The starting design was an 85-residue helical minibinder set against a protein from Enterobacterales containing an RNA polymerase sigma factor 70 region 4 type 2 domain.

Target sequence: MLNLDIFWKLRLMFPELTESQFQVLMFYAFGSDNESIADILGCSVVAIKKTLQRIKQDLCIDKLETARIIYHSRIQTAMMAPDDFPKKYYEAMNKK

Starting design: SPLAAALEGLSEEEQIEAQKEELKRIIVNYLLIPFVVRLRGRGLSRKKRRKEIKKAKKEAEAEVRAIPDEEMEELARKLLEGIRR

This is the structural model for those sequences.
């Protein structure tokens, strides 16, 4: 059965990203190639590559591959932490 | 933040509806991930690949539409509470 609570927590764990950046990251983190992401989201491969570079900048990382680690790490943390953790995380990230 | 900025100027009712729609898109995308990963290994033409994606999106969207509206609203309110103060 799908646990729907993860989805509001998931979104809060990425306050630095726009909705479209977050959607691209969701697919990228599971190993989707740029052509597949483009086809699913209905945009060009060039647009996906640009969005991935913006994600890299907004997450403050040197290598795009690190974004996959960050995605899974933050989700794992949100799933294992108390229910109020995503709000606290969001608040802490906004102070910076 | 981009999340908070997207809600500026909206009434509370509009904010709830906007967050419900974003969450529905997130759930649809979540349901599509296993399909998209499997698609890489099938060697389909681009035309067939796009047709399969369209079919899978339609099925995922139907699953999300079946979620009771009150459950989606509850999730949206939790997200908004996280954004606020």
């Amino acid at each position: 059965m799908l646990n729907l609570d993860i989805f509001w927590k998931l979104r809060l764990m990425f306050p630095e990203l726009t909705e479209s950046q977050f959607q691209v990251l969701m697919f990228y983190a599971f190993g989707s190639d740029n052509e597949s992401i483009a086809d699913i989201l209905g945009c060009s491969v060039v647009a996906i590559k640009k969005t991935l570079q913006r994600i890299k900048q907004d997450l403050c990382i040197d290598k795009l591959e690190t974004a996959r680690i960050i995605y899974h790490s933050r989700i794992q943390t949100a799933m294992m932490a108390p229910d109020d953790f995503p709000k606290k995380y969001y608040e802490a990230m906004n102070k910076k | 933040s981009p999340l908070a900025a997207a809600l500026e100027g909206l009434s509370e009712e509009e904010q709830i509806e906007a967050q419900k729609e974003e969450l529905k898109r997130i759930i649809v995308n979540y349901l599509l991930i296993p399909f998209v990963v499997r698609l890489r290994g099938r060697g389909l033409s681009r035309k067939k690949r796009r047709k399969e994606i369209k079919k899978a999106k339609k099925e995922a969207e139907a699953e999300v539409r079946a979620i009771p509206d009150e459950e989606m609203e509850e999730l949206a309110r939790k997200l908004l509470e996280g954004i606020r103060r």

The binder's second helix lay along a hydrophobic surface formed by the target's F7, F22, M26, F27 and F30. Its third helix offered arginines to the target's E35 and D39, while its first and fourth helices met the region around the target's W8, R11, L12 and Y90. All structures and binding effects described here came from a prediction model, and none was measured.

The first variant combined L31N and K78L. The binder's L31 had only grazed the target's L2, whereas K78 had formed a salt bridge with the target's D5 and rested on W8. The result was a large predicted loss. N31 remained peripheral, and L78 packed on the target's W8 and L12. The added nonpolar contact may have been poor compensation for the ion pair, though the asparagine could also have contributed.

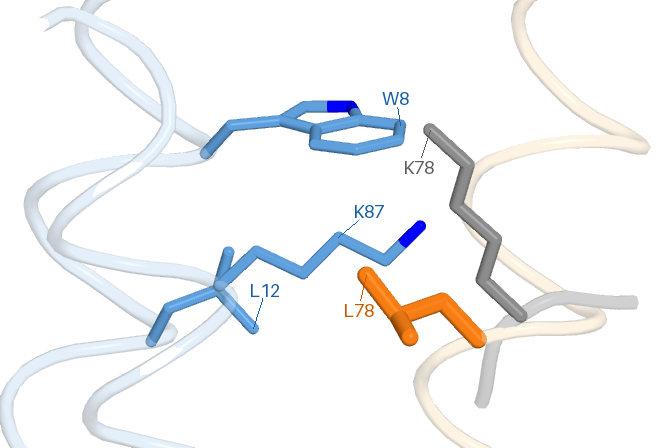
K78L near the target's W8, L12 and K87, with the old binder laid onto the new pose; the old side chain is gray, the new one orange and target residues blue. These views use one predicted model apiece and draw its polar contacts as dashes; the description keeps to bonds found in a majority of the models.

R40A and I83M replaced an arginine hydrogen-bonded to the backbone of the target's G31 and an isoleucine packed on the target's Y90. The pair was predicted to diminish binding sharply. Neither new residue kept a steady contact, so the binder had probably lost support at two separate places.

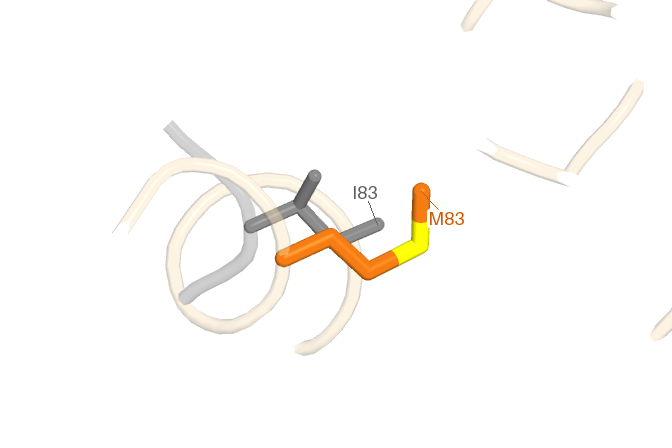
I83M, with the old binder laid onto the new pose and no target residue close enough to draw.

Next came P2N and G82W. The proline had lain against the target's E16, L17 and T18, and the glycine had brushed its L12, K87 and Y90. The predicted effect was strongly negative. W82 packed on the target's W8, L12 and Y90 and hydrogen-bonded to Y90, but N2 found no lasting partner, and the binder's S1 and L3 lost contacts. The tryptophan may have crowded out the binder's N-terminus.

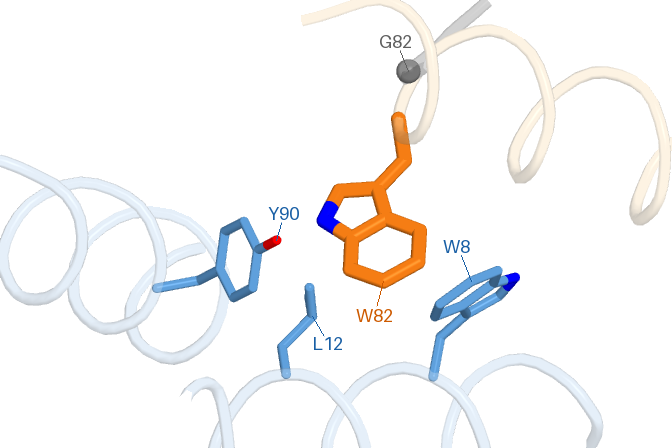
G82W with the target's W8, L12 and Y90, the old binder laid onto the new pose.

V37W and L75Y put aromatic rings in place of side chains that had touched the target's F30 and L4, respectively. A large predicted loss followed. The binder shifted, leaving W37 on the target's G31 and Y75 without steady contact. One or both rings were probably too bulky for the original fit.

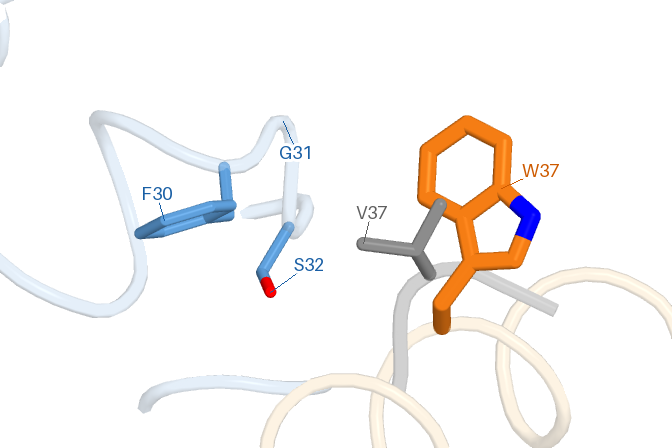
V37W beside the target's F30, G31 and S32.

Another variant paired G82W with P2I, again changing the lightly touching glycine and the proline that had lain on the target's E16 to T18. Predicted binding fell steeply. I2 met the target's E19 instead, and W82 lay on its W8, L12 and K87. The binder's S1 again left the target's Y90. Since both tryptophan variants also lacked the proline, crowding and proline loss could not be told apart.

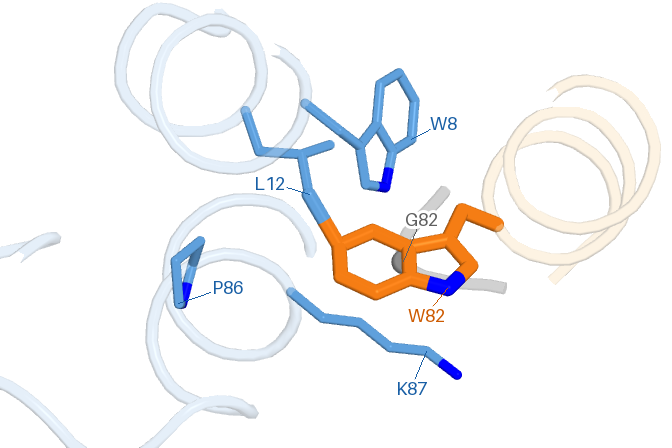
G82W among the target's W8, L12, P86 and K87.

L23V shortened a leucine seated on the target's F7 and W8, and E81L replaced a glutamate at the fringe of the target's K87. Together they gave a large predicted loss. The pose moved, and neither new side chain held a contact. Valine, shorter and branched near the backbone, plausibly could not reach the aromatic pair.

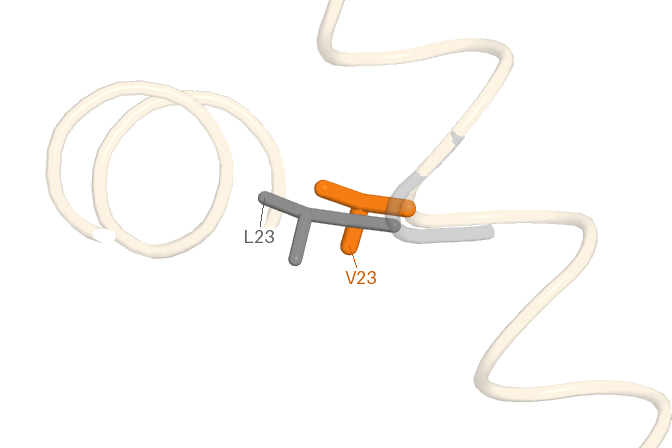
L23V, with the old binder laid onto the new pose and no target residue near enough to show.

In the variant with R49K and L79Q, the arginine had paired with the target's E35 and D39, and the leucine had packed on its R11 and L12. The predicted effect was heavily negative. K49 turned to the target's D33, and Q79 lay on W8. Lysine kept the charge but lacked the broad guanidinium group suited to spanning carboxylates, while glutamine probably suited the nonpolar patch less well than leucine.

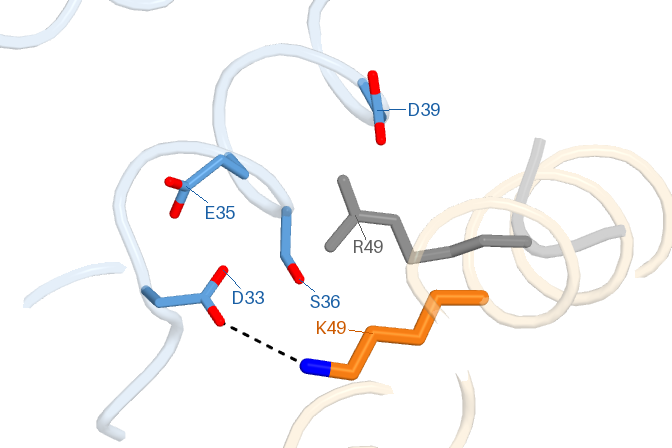
R49K with the target's D33, E35, S36 and D39.

L3F and E71Y altered a leucine nestled against the target's R11, L12 and Y90 and a glutamate just reaching the target's L4. They were predicted to diminish binding greatly. F3 had no persistent contact, and Y71 lay on the target's M1. Losing the leucine's packing may have mattered, but the effects of the two rings could not be separated.

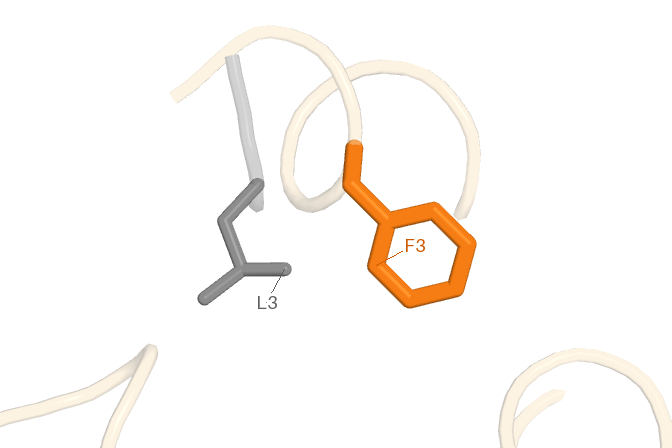
L3F, with the old binder laid onto the new pose and no target residue within drawing range.

L3Y changed the same leucine, this time with R46A, which removed a salt bridge to the target's D39. Predicted binding was essentially unchanged. Y3 kept contact with the target's R11, while A46 had no steady partner. A ring at position 3 could therefore be tolerated, and R46 seemed dispensable, perhaps because other binder arginines also served that acidic patch.

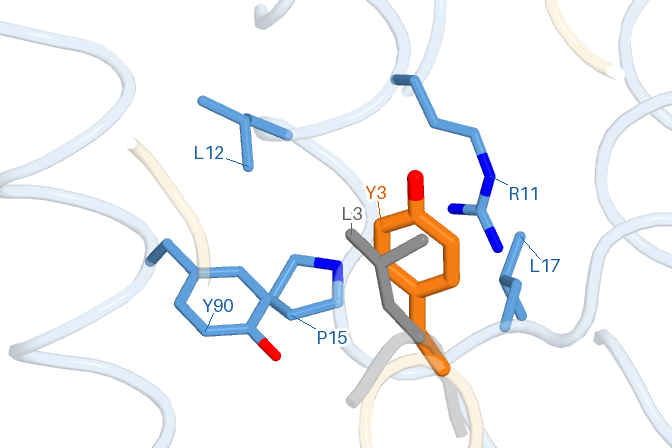
L3Y among the target's R11, L12, P15, L17 and Y90.

L3Q and R40E then replaced the leucine on the target's R11, L12 and Y90 and the arginine bonded to the backbone of its G31. This brought a predicted gain, and the variant became the best design so far, with both replacements carried forward. Q3 still packed on the target's R11 and Y90. E40 hydrogen-bonded to the target's S32, S36 and D33 backbone, despite the nearby negative charge of D33. A carboxylate accepts bonds well from hydroxyls and backbone amides, which may explain the gain, although the glutamine's share was unknown.

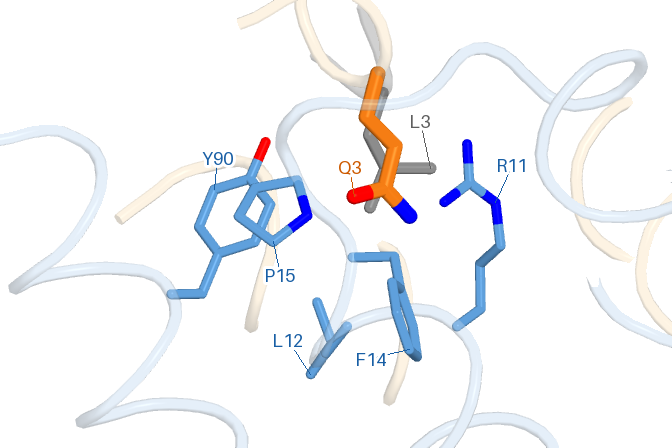
L3Q with the target's R11, L12, F14, P15 and Y90.

On this new background, L75F and L79A changed the leucines covering the target's L4, D5 and W8 and its R11 and L12, respectively. The predicted loss was large. No reliable pose emerged, so new contacts could not be assigned. Enlarging one side chain while truncating its neighbor may have spoiled the fit of the fourth helix.

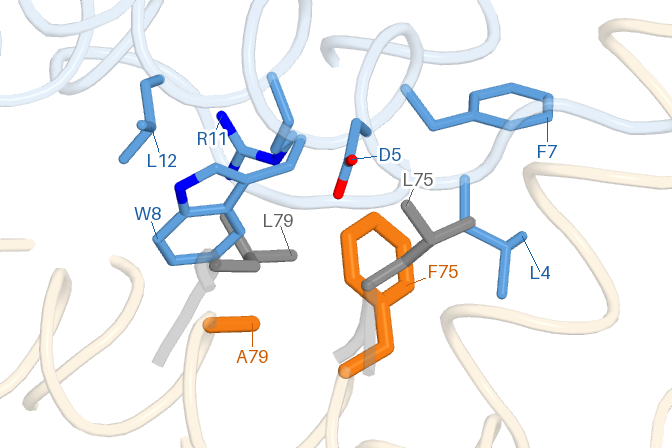
L75F and L79A with the target's L4, D5, F7, W8, R11 and L12.

V37Q and R46Q replaced a valine now only skimming the target's F30 and an arginine that touched its E35 and paired with D39. The predicted effect was neutral, and neither was kept. Q37 hydrogen-bonded to the backbone of the target's F30 and Q46 to its E35, while the binder's R49 regained a salt bridge with D39. These bonds may have offset the lost ion pair and the bond that E40 no longer made to the target's S32.

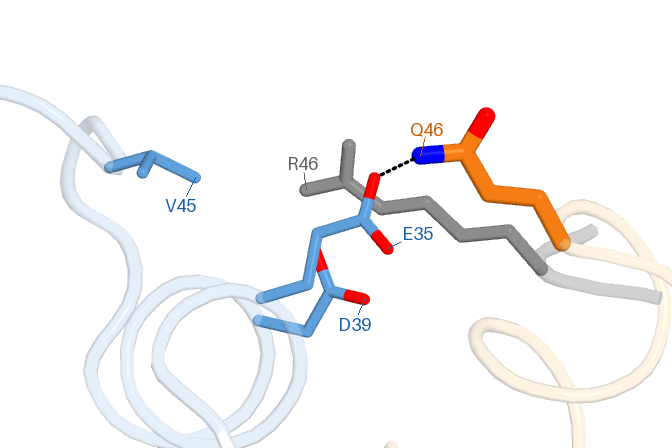
R46Q near the target's E35, D39 and V45.

E22D and R50K conserved charge at two salt bridges, to the target's R11 and D39 respectively; the glutamate had also lain against the target's E19. There was no appreciable predicted gain or loss, and the pair was set aside. D22 kept its bridge, whereas K50 merely packed on D39. The acidic patch again seemed able to spare an ion pair.

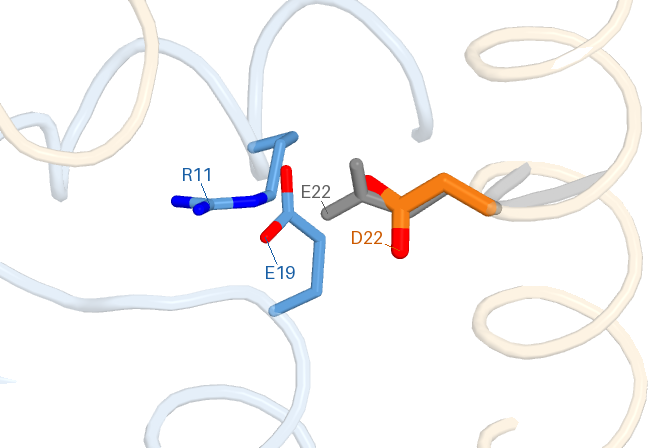
E22D with the target's R11 and E19.

S1T and E81D changed a serine that touched the target's P15 and hydrogen-bonded to Y90, and the glutamate at the edge of the target's K87. The variant was predicted to diminish binding. Yet T1 kept the hydrogen bond and packed on the target's Y90 and N94, and D81 formed a salt bridge with K87. The contacts did not explain the loss.

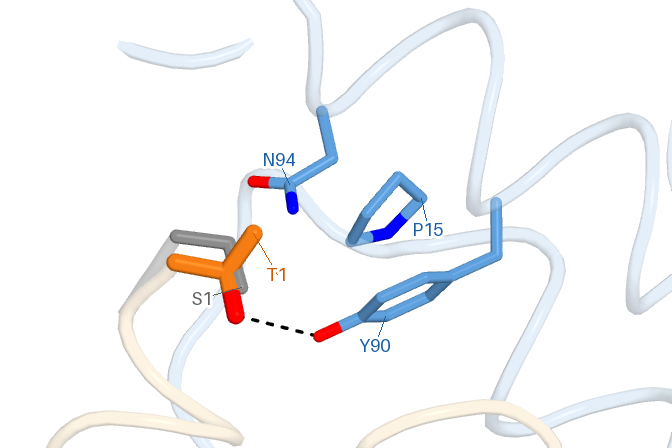
S1T near the target's P15, Y90 and N94.

I26M and R85Q replaced an isoleucine set among the target's F7, R11, F22 and M26 and an arginine in faint contact with the target's E91. They were predicted to boost binding, and both were carried into a new best design so far. The binder's M26 kept the isoleucine's partners and also reached the target's L10, while Q85 settled on the target's Y90. The long, flexible methionine probably filled the pocket more fully, though either replacement could have supplied the gain.

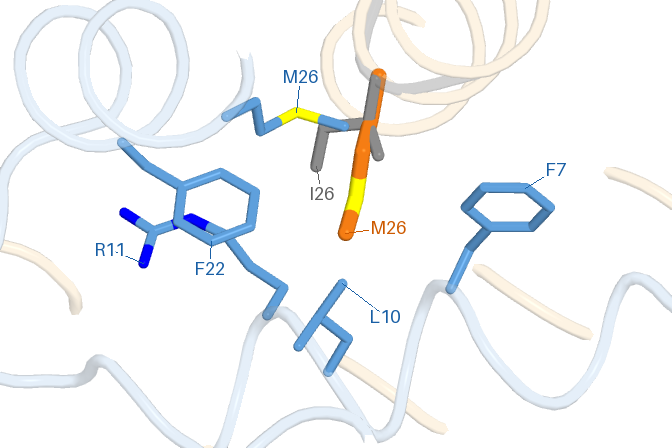
I26M among the target's F7, L10, R11, F22 and M26.

E71K and L75V were made on that design, where both original residues packed on the target's L4 and the leucine also on W8. The outcome was a predicted loss. The binder shifted, neither new residue held a contact, and the binder's I67 also left the target's L4. With tyrosine and phenylalanine, valine was the third substitute at position 75 to accompany a loss, suggesting that leucine had the appropriate size and shape.

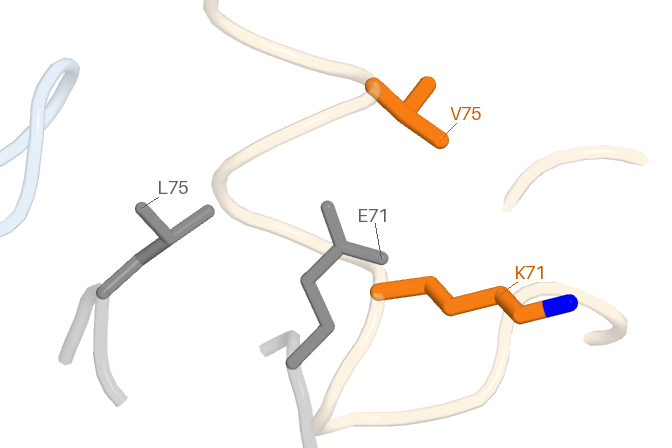
L75V and E71K, with the old binder laid onto the new pose and no target residue close enough to appear.

V37L and K48E changed the valine skimming the target's F30 and a lysine with no steady target contact. Predicted binding stayed about level, and neither was adopted. L37 packed on the target's F30 and S32, and E48 remained free. Position 37 appeared to have room for moderately larger side chains without rewarding them.

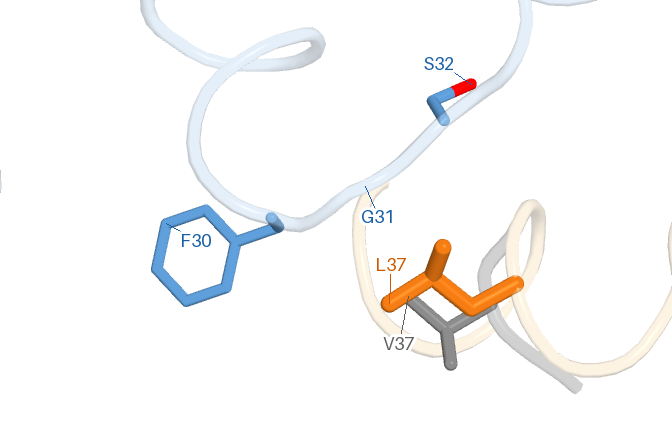
V37L beside the target's F30, G31 and S32.

The best design overall carried L3Q, I26M, R40E and R85Q. It had a confidently modelled interface and showed a predicted gain over the start.

Final design: SPQAAALEGLSEEEQIEAQKEELKRMIVNYLLIPFVVRLEGRGLSRKKRRKEIKKAKKEAEAEVRAIPDEEMEELARKLLEGIRQ

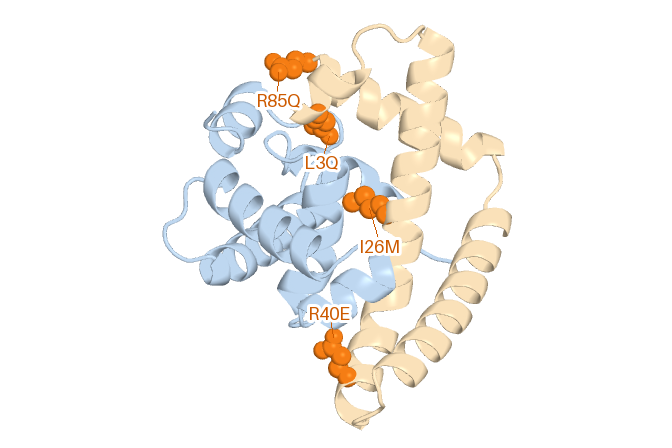
The whole final complex, with the target pale blue, the binder pale orange and the side chains that differ from the start as orange spheres.

Because replacements came in pairs, preferences at single positions remained inferences. The predictions favored a hydrophobic second helix, with M26 reaching the target's F7, L10 and F22, L23 on its F7 and W8, and Y30, L32 and I33 covering the surface from its F7 to F30. They also favored the binder's L75 and L79 against the target's L4, W8 and L12, with K78 paired to its D5.

At the polar edges, the predictions favored a hydrogen-bond acceptor at binder position 40 for the target's S32 and S36, an acid at 22 for its R11, and glutamines at 3 and 85 near its R11 and Y90. Facing the target's E35 and D39, the binder's R49 seemed worth keeping, while R46 and R50 tolerated change. The predictions went against variants that shortened the leucines at binder positions 23, 75 or 79, removed P2, or placed large rings at 37, 71, 75 or 82, even when a new side chain made additional contacts.